# An antibody Fv against a Microvirga helix-turn-helix regulator

An asparagine near the end of a helix marks this site on the target, a helix-turn-helix transcriptional regulator from Microvirga. Its amide can both donate and accept hydrogen bonds, and the starting antibody Fv meets it with the backbone of a heavy-chain loop.

Target: MMLTHQKLWQAIDTVAENCSLTASGLARKCGLDATTFNASKRISPDGRERWPSTETLSKVLEVAGMDLVAFGELVNSLPENPKPQPQKRRREIVQEAAKA

Starting Fv: VH: EVQLQESGPSLVKPSQTLSLTCSVTGDLVKLKKWSWIRKFPGNKLEYMGYILNPSSIYYHPSLKSRISITRDTSKNQYYLQLNSVTTEDTATYYCARGLLAYWGQGTSVTVSS VL: DIVLTQSPATLSVTPGDSVSLSCRASQSVDEGLHWYQQKSHESPRLLIKYANTLESGIPSRFSGSGSGTDFTLSINSVETEDFGMYFCQQSYTDSSTFGGGTKLEIK

Predicted complex (target, then binder):
């Protein structure tokens, strides 16, 4: 299984759930800005995917008490979602948010 | 798709041990937090506890002298043991994952002589 | 333990009515409050997580609000399939607790 942007962030969300934390709660426990794991920070305004650093991932795993083998198994257990909308632009993202 | 299924006896005598199994498909037991919940007659829900891993287990304080939650990751199952049961332990028992978005069908257990 | 008090205990309505169900915590649970529906002979179904986040697959007529100690589940235009029991749950602490439930029934 390949590591993807979607699966990595889904795994971080699962870690937060297992710790009974919101995304902001997990970020604070990691000693990070509370918005670090917010959905708005996962894709840049120009549509570029944002990945956590290896250092950030290490802090997440430390908070979760999880080693790399367990994390890899978590990532591999996640369902393959339908592709996100390809070629999504900033304008289209704003339109989707307005519809919510 | 994640599916959970409870199994075990439907009738247990007072003072015996109630033993239930939750069988999980579509997810790995070793990677998530797994809970036991029961519903008493009269629609009252009680969170009994969870297992995340052998070092991270929670038991409801009212049950902690009688309860054990364990797992077998090779069988992808986790278990409830409740010792010294009384008629007040008569309930429908559920296994559930995480924020309780995934529940088993529930298993009805009657404690009666 | 954190006590969750749900009110009213029973709410009788006609399909098409809009309703609000209350859950009050004995101490702050921040946003760690979740709402479930349970129909007869079924397992509970998660509706709202973390006070106001709609679970995937749940109709948009359901919404949640509140934080701290006072929480509300709202159903806009009740449908016939919505009748049943509604429970709140706090997961703010490991000693998670449920409210006593609100029965939503047809008038």
């Amino acid at each position: 299984m390949m590591l993807t942007h979607q699966k990595l962030w889904q795994a971080i969300d699962t870690v937060a759930e297992n710790c009974s934390l919101t995304a902001s709660g997990l970020a604070r426990k990691c000693g990070l800005d509370a918005t670090t794991f917010n959905a708005s920070k996962r894709i840049s305004p120009d549509g570029r995917e944002r990945w956590p650093s290896t250092e950030t991932l290490s802090k997440v795993l430390e908070v979760a008490g999880m080693d790399l083998v367990a994390f890899g198994e978590l990532v591999n257990s996640l369902p393959e979602n339908p592709k996100p909308q390809p070629q999504k632009r900033r304008r289209e993202i704003v339109q989707e948010a307005a519809k919510a | 798709e994640v599916q959970l299924q409870e199994s075990g006896p439907s009738l247990v005598k007072p003072s015996q041990t109630l033993s239930l199994t939750c069988s999980v498909t579509g997810d790995l037991v070793k990677l998530k937090k797994w809970s036991w919940i029961r519903k008493f007659p009269g629609n009252k829900l009680e969170y009994m506890g969870y297992i995340l891993n052998p070092s991270s287990i929670y038991y409801h304080p009212s049950l902690k002298s009688r309860i054990s939650i364990t797992r077998d990751t090779s069988k992808n199952q986790y278990y409830l043991q409740l010792n010294s049961v009384t008629t007040e332990d008569t309930a429908t028992y559920y296994c559930a994952r995480g924020l309780l978005a995934y529940w088993g069908q529930g298993t009805s257990v009657t404690v009666s002589s | 333990d954190i006590v969750l008090t749900q009110s009213p205990a029973t709410l009788s309505v006609t399909p098409g009515d809009s309703v609000s169900l209350s859950c009050r915590a004995s101490q702050s649970v921040d946003e760690g409050l979740h709402w479930y529906q349970q129909k007869s002979h079924e397992s509970p179904r998660l509706l709202i997580k973390y006070a106001n986040t709609l679970e995937s697959g749940i109709p948009s007529r359901f919404s949640g609000s509140g934080s701290g100690t006072d929480f509300t589940l709202s159903i806009n235009s009740v449908e016939t399939e919505d009748f049943g029991m509604y429970f709140c749950q706090q997961s703010y602490t490991d000693s998670s607790t449920f409210g006593g439930g609100t029965k939503l029934e047809i008038k």

Numbering runs sequentially along each chain, without an antibody numbering scheme. All structures and effects on binding described here come from computational prediction, not from laboratory measurement.

The asparagine is target N18. In the starting design it hydrogen-bonds to the backbone of heavy-chain L31 and K33 in CDR-H1, while heavy-chain L52 in CDR-H2 rests against it. Each mutant is compared with the reference, meaning the best design so far, which is initially the starting Fv.

## 1. Light-chain Y50N

Light-chain Y50, in CDR-L2, lies against target T22. Exchanging it for asparagine is expected to reduce affinity, so the tyrosine stays.

The mutant cannot be placed reliably on the target, leaving its contacts unknown. A small amide probably cannot cover the surface that an aromatic ring does.

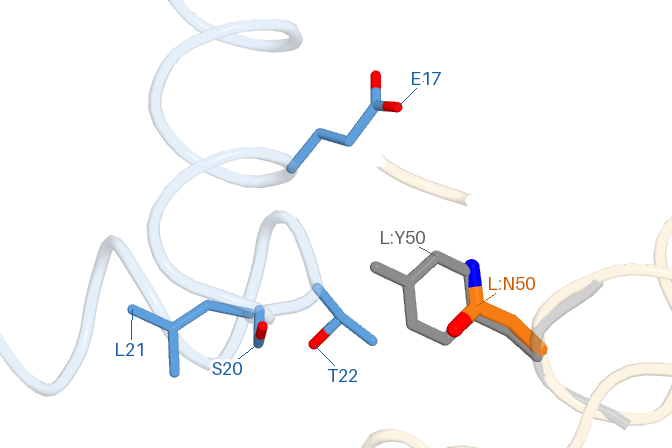
Light-chain Y50N is laid onto the earlier design's pose, with the old side chain in gray, the new one in orange and target E17, S20, L21 and T22 in blue. The close-ups each come from a single predicted structure, whose polar contacts are dashed; the text counts only contacts that most of the models share.

## 2. Heavy-chain K32R

Heavy-chain K32, in CDR-H1, leans on target T14, and arginine preserves its positive charge. This mutant is expected to be a stronger binder and becomes the reference.

The arginine still touches T14, and the Fv shifts on the target. Its broad guanidinium group offers more surface and more hydrogen-bond donors, which may help, although the unchanged contact does not itself explain the gain.

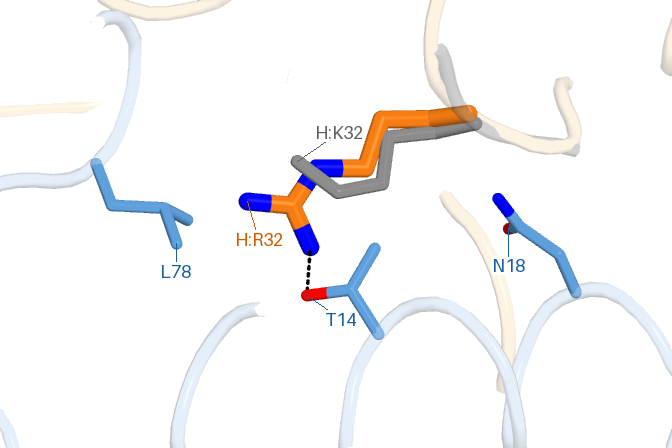
Heavy-chain K32R is shown near target T14, N18 and L78, with the old binder laid onto the new pose.

## 3. Heavy-chain R32S

Serine now replaces the heavy-chain arginine that lies against target T14. The substitution is expected to reduce affinity sharply, and R32 is retained.

No dependable bound arrangement emerges. Serine gives up length and charge together, so either loss could be responsible.

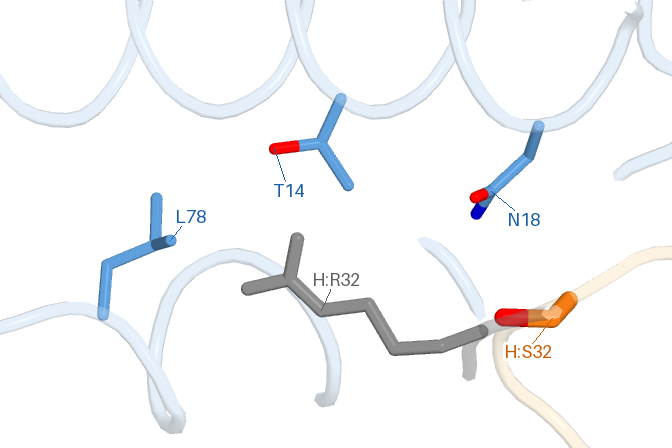
Heavy-chain R32S appears with target T14, N18 and L78.

## 4. Light-chain E31Q

Light-chain E31, in CDR-L1, hydrogen-bonds to target T22 in the starting design but has no consistent partner in the current reference. Glutamine, its neutral counterpart, is expected to leave affinity about the same, and the reference keeps E31.

Although the pose moves, glutamine finds no lasting contact either. The charge seems to matter little while this side chain is unengaged.

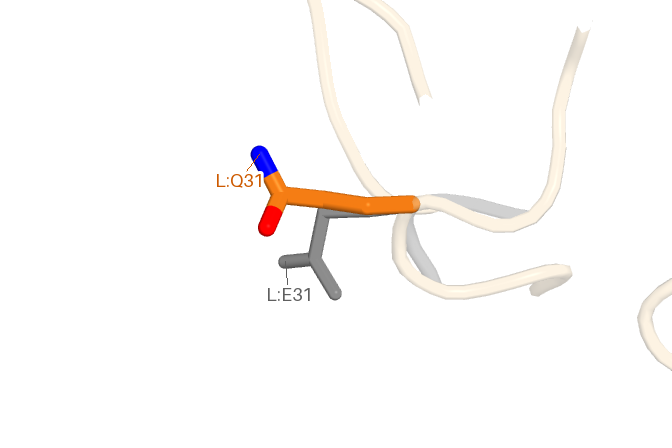
Light-chain E31Q is shown with the old binder laid onto the new pose and no target residue near enough to draw.

## 5. Heavy-chain L31F

Heavy-chain L31 touches target L74 and S77 while its backbone bonds to target N18. With phenylalanine here, the Fv is expected to be a much stronger binder, and the substitution is carried forward.

The pose adjusts, the earlier contacts persist, and the ring also reaches target E73. A broad, flat, nonpolar side chain probably covers this helix face more fully than leucine does.

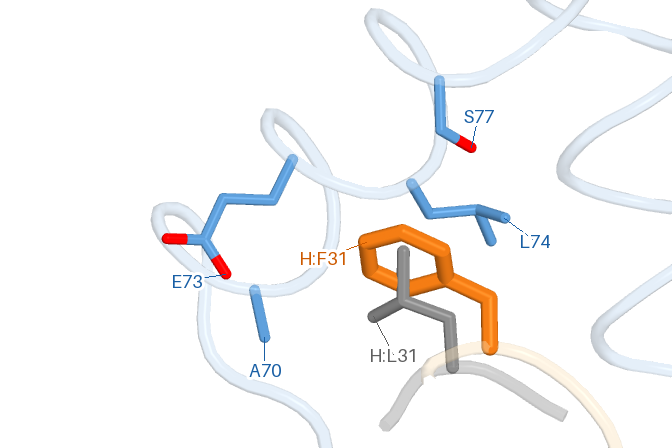
Heavy-chain L31F is drawn beside target A70, E73, L74 and S77.

## 6. Heavy-chain R32H

In the new reference, heavy-chain R32 lies against target T14, hydrogen-bonds to it and forms a salt bridge with target E17. A histidine in its place is expected to reduce affinity and is not adopted.

Histidine only grazes target T14 and N18. Being shorter and mostly uncharged at neutral pH, it is likely a poor partner for the glutamate.

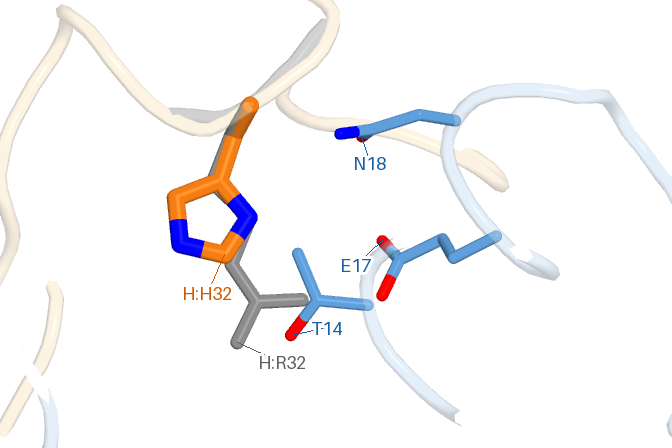
Heavy-chain R32H is shown with target T14, E17 and N18.

## 7. Heavy-chain L52E

This mutant puts glutamate in place of heavy-chain L52, which rests against target N18. A far weaker binder is expected, so the reference is unchanged.

Glutamate still touches N18, so the contacts alone do not explain the drop. One possibility is that its carboxylate sheds water without gaining a compensating bond.

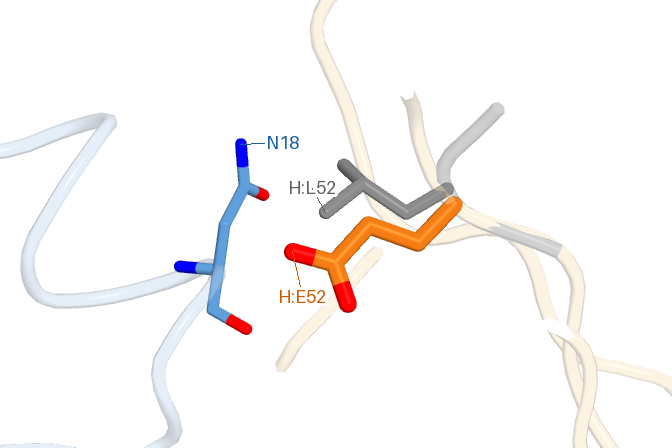
Heavy-chain L52E is drawn next to target N18.

## 8. Heavy-chain L52N

The same heavy-chain leucine beside target N18 changes to asparagine. The substitution is expected to enhance affinity, and this mutant takes over as the reference.

The new amide hydrogen-bonds to the backbone of target N18. Elsewhere, heavy-chain P54 gains contact with target M66 and A70, and light-chain Y50 with target S20, while heavy-chain K33 loses a hydrogen bond to the target N18 backbone. A short, neutral amide seems to suit this polar spot and may let neighboring residues settle closer.

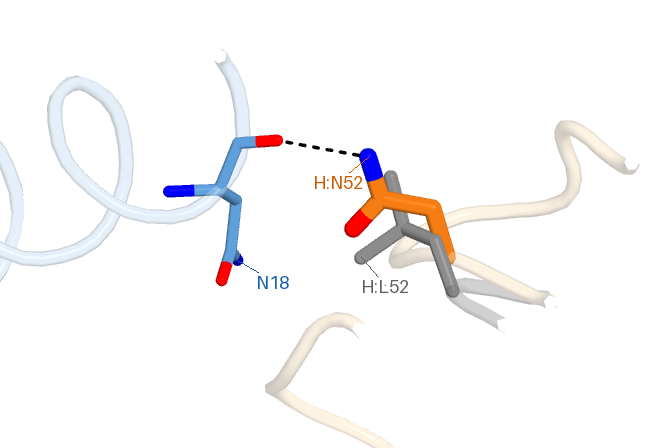
Heavy-chain L52N is drawn next to target N18.

## 9. Heavy-chain K33H

Heavy-chain K33 touches target N18, still bonds to it through its own backbone, and hydrogen-bonds to target S20. The histidine mutant is expected to be a weaker binder, so lysine remains.

The N18 interactions survive, but the bond to S20 disappears. Lysine's long, flexible chain probably delivers a donor to a place that the ring cannot reach.

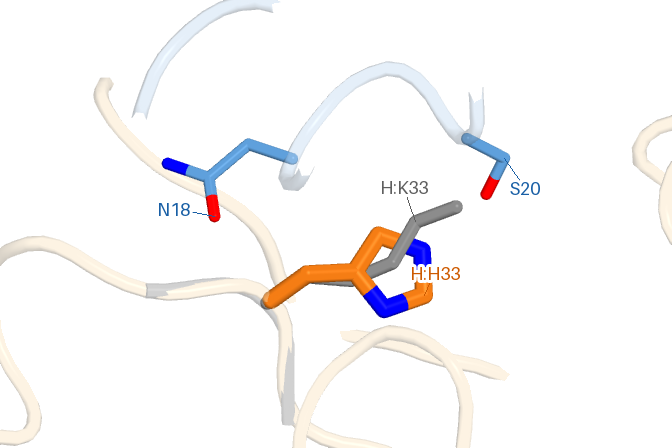
Heavy-chain K33H appears with target N18 and S20.

## 10. Heavy-chain F31T

Threonine replaces heavy-chain F31, whose ring spans target E73, L74 and S77. This is expected to reduce affinity greatly, and the reference stands.

Threonine keeps the backbone bond to target N18 but touches only L74 on that helix. Heavy-chain L28 picks up contact with target S77, apparently too little to make up for the missing ring.

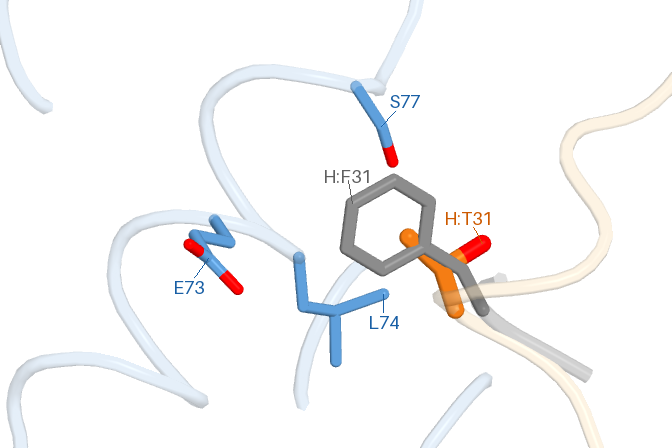
Heavy-chain F31T is shown against target E73, L74 and S77.

## 11. Heavy-chain R32T

Heavy-chain R32, which touches target T14 and pairs with target E17, becomes threonine. The result is expected to be a much weaker binder, and arginine stays.

As with serine, the prediction does not settle on a trustworthy pose. The pattern suggests that this position needs a long, positively charged side chain.

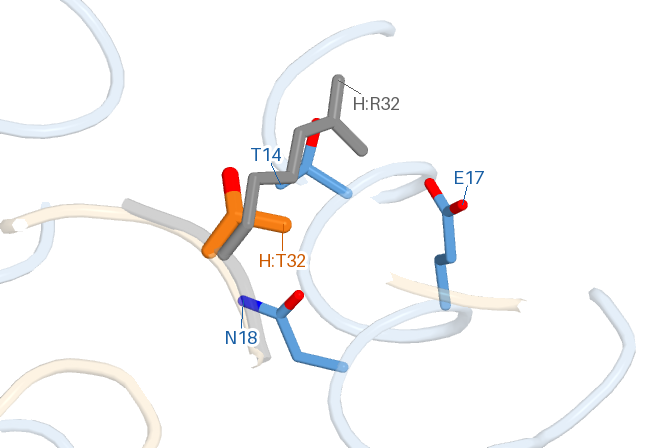
Heavy-chain R32T appears with target T14, E17 and N18.

## 12. Heavy-chain F31W

Tryptophan enlarges the ring of heavy-chain F31, which contacts target E73, L74 and S77. A large reduction in affinity is expected, so the substitution is set aside.

The indole keeps those contacts, along with the backbone bond to target N18, and adds target A70. However, heavy-chain P54 loses its hold on target M66 and A70. The bulkier ring may gain its own contact by crowding out CDR-H2.

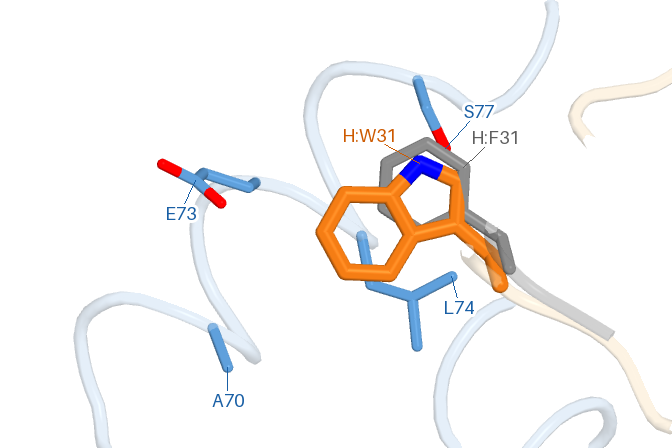
Heavy-chain F31W is drawn beside target A70, E73, L74 and S77.

## 13. Heavy-chain F31Q

Flexible, polar glutamine takes the place of heavy-chain F31 over target E73, L74 and S77. It is expected to reduce affinity, and phenylalanine is kept.

Glutamine preserves the backbone bond to target N18 and reaches L74 and S77, but not E73. Heavy-chain P54 also parts from target A70, and light-chain E31 loses a salt bridge that it makes with target R28 in the reference. Greater reach may explain why glutamine costs less than threonine.

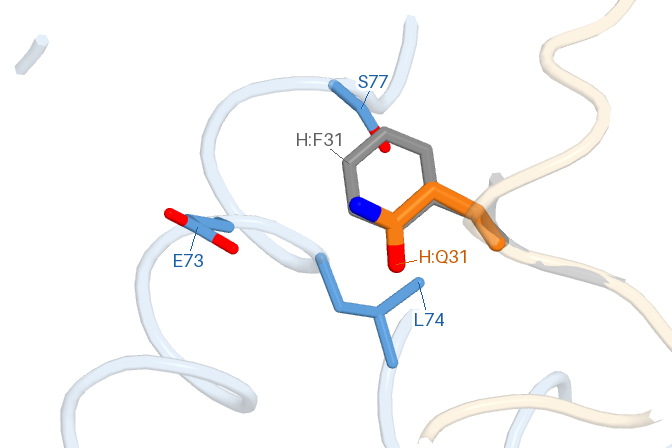
Heavy-chain F31Q is shown against target E73, L74 and S77.

## 14. Heavy-chain F31Y

Tyrosine adds a hydroxyl to heavy-chain F31, the ring lying across target E73, L74 and S77. This mutant is expected to be a far weaker binder and does not replace the reference.

Its contacts, including the backbone bond to target N18, match those of phenylalanine and offer no explanation. The hydroxyl might be cramped or poorly solvated, but that is conjecture.

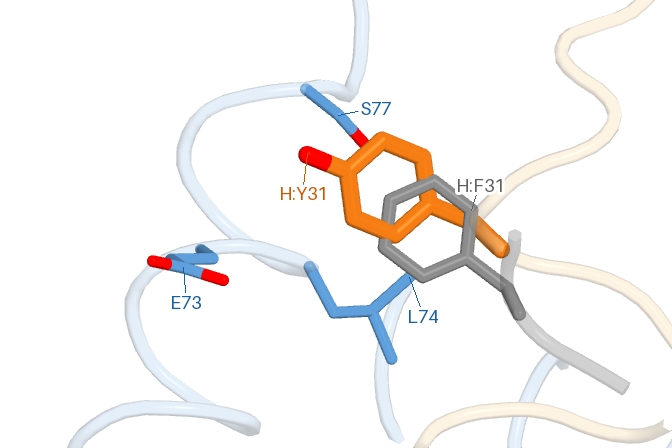
Heavy-chain F31Y appears with target E73, L74 and S77.

## 15. Heavy-chain L28I

Heavy-chain L28, in CDR-H1, just brushes target S77. Its isomer isoleucine is expected to make little difference to affinity, and leucine stays.

The new side chain is equally peripheral, so moving a methyl branch probably changes little that the target encounters.

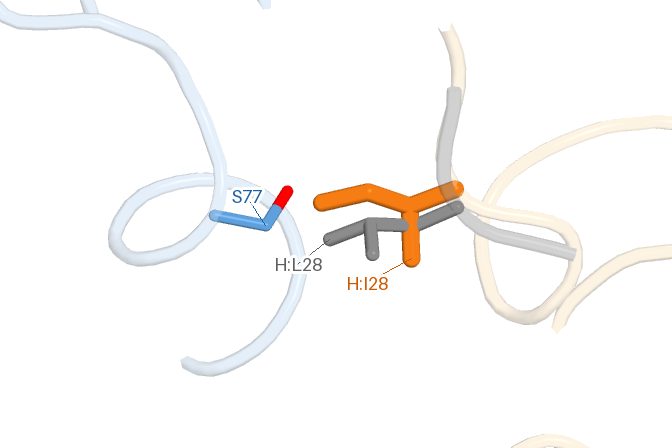
Heavy-chain L28I is drawn near target S77.

## The resulting design

The best design is mutant 8, which carries heavy-chain L31F, K32R and L52N with the light chain unchanged. It is expected to be a much stronger binder than the starting Fv, and its interface is predicted with confidence.

Final Fv: VH: EVQLQESGPSLVKPSQTLSLTCSVTGDLVKFRKWSWIRKFPGNKLEYMGYINNPSSIYYHPSLKSRISITRDTSKNQYYLQLNSVTTEDTATYYCARGLLAYWGQGTSVTVSS VL: DIVLTQSPATLSVTPGDSVSLSCRASQSVDEGLHWYQQKSHESPRLLIKYANTLESGIPSRFSGSGSGTDFTLSINSVETEDFGMYFCQQSYTDSSTFGGGTKLEIK

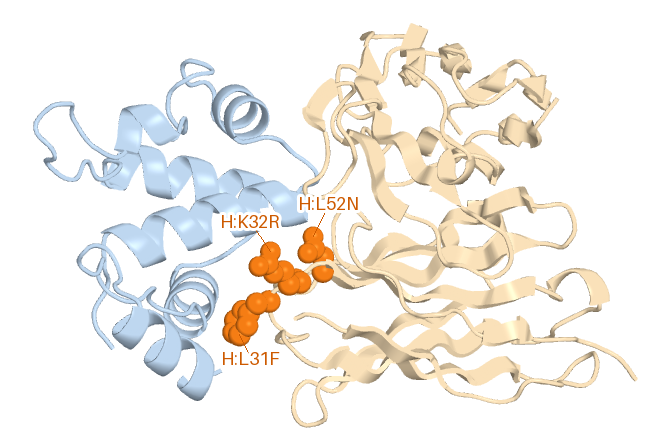
The whole final complex shows the target in pale blue, the binder in pale orange and the side chains that differ from the start as orange spheres.

## What this target wants from a binder

The predictions favor a binder that surrounds target N18 with hydrogen bonds, from the backbone of heavy-chain F31 and K33 and from a small, neutral amide at heavy-chain position 52. Lysine at heavy-chain position 33 extends this network to target S20.

On the helix bearing target E73, L74 and S77, they favor phenylalanine at heavy-chain position 31, with room for heavy-chain P54 against target M66 and A70. Near target T14 and E17, they favor the length and charge of arginine at heavy-chain position 32. Tyrosine is preferred to asparagine at light-chain position 50, along the target loop from S20 to T22.

Modelled salt bridges also join heavy-chain K30 to target E73, heavy-chain R97 to target E17 and light-chain E31 to target R28, although no mutant isolates their value.

The predictions argue against short or neutral side chains at heavy-chain position 32, histidine at 33 and glutamate at 52. At heavy-chain position 31, they disfavor trading phenylalanine for either a smaller polar residue or a larger aromatic one, even when the contacts look just as good.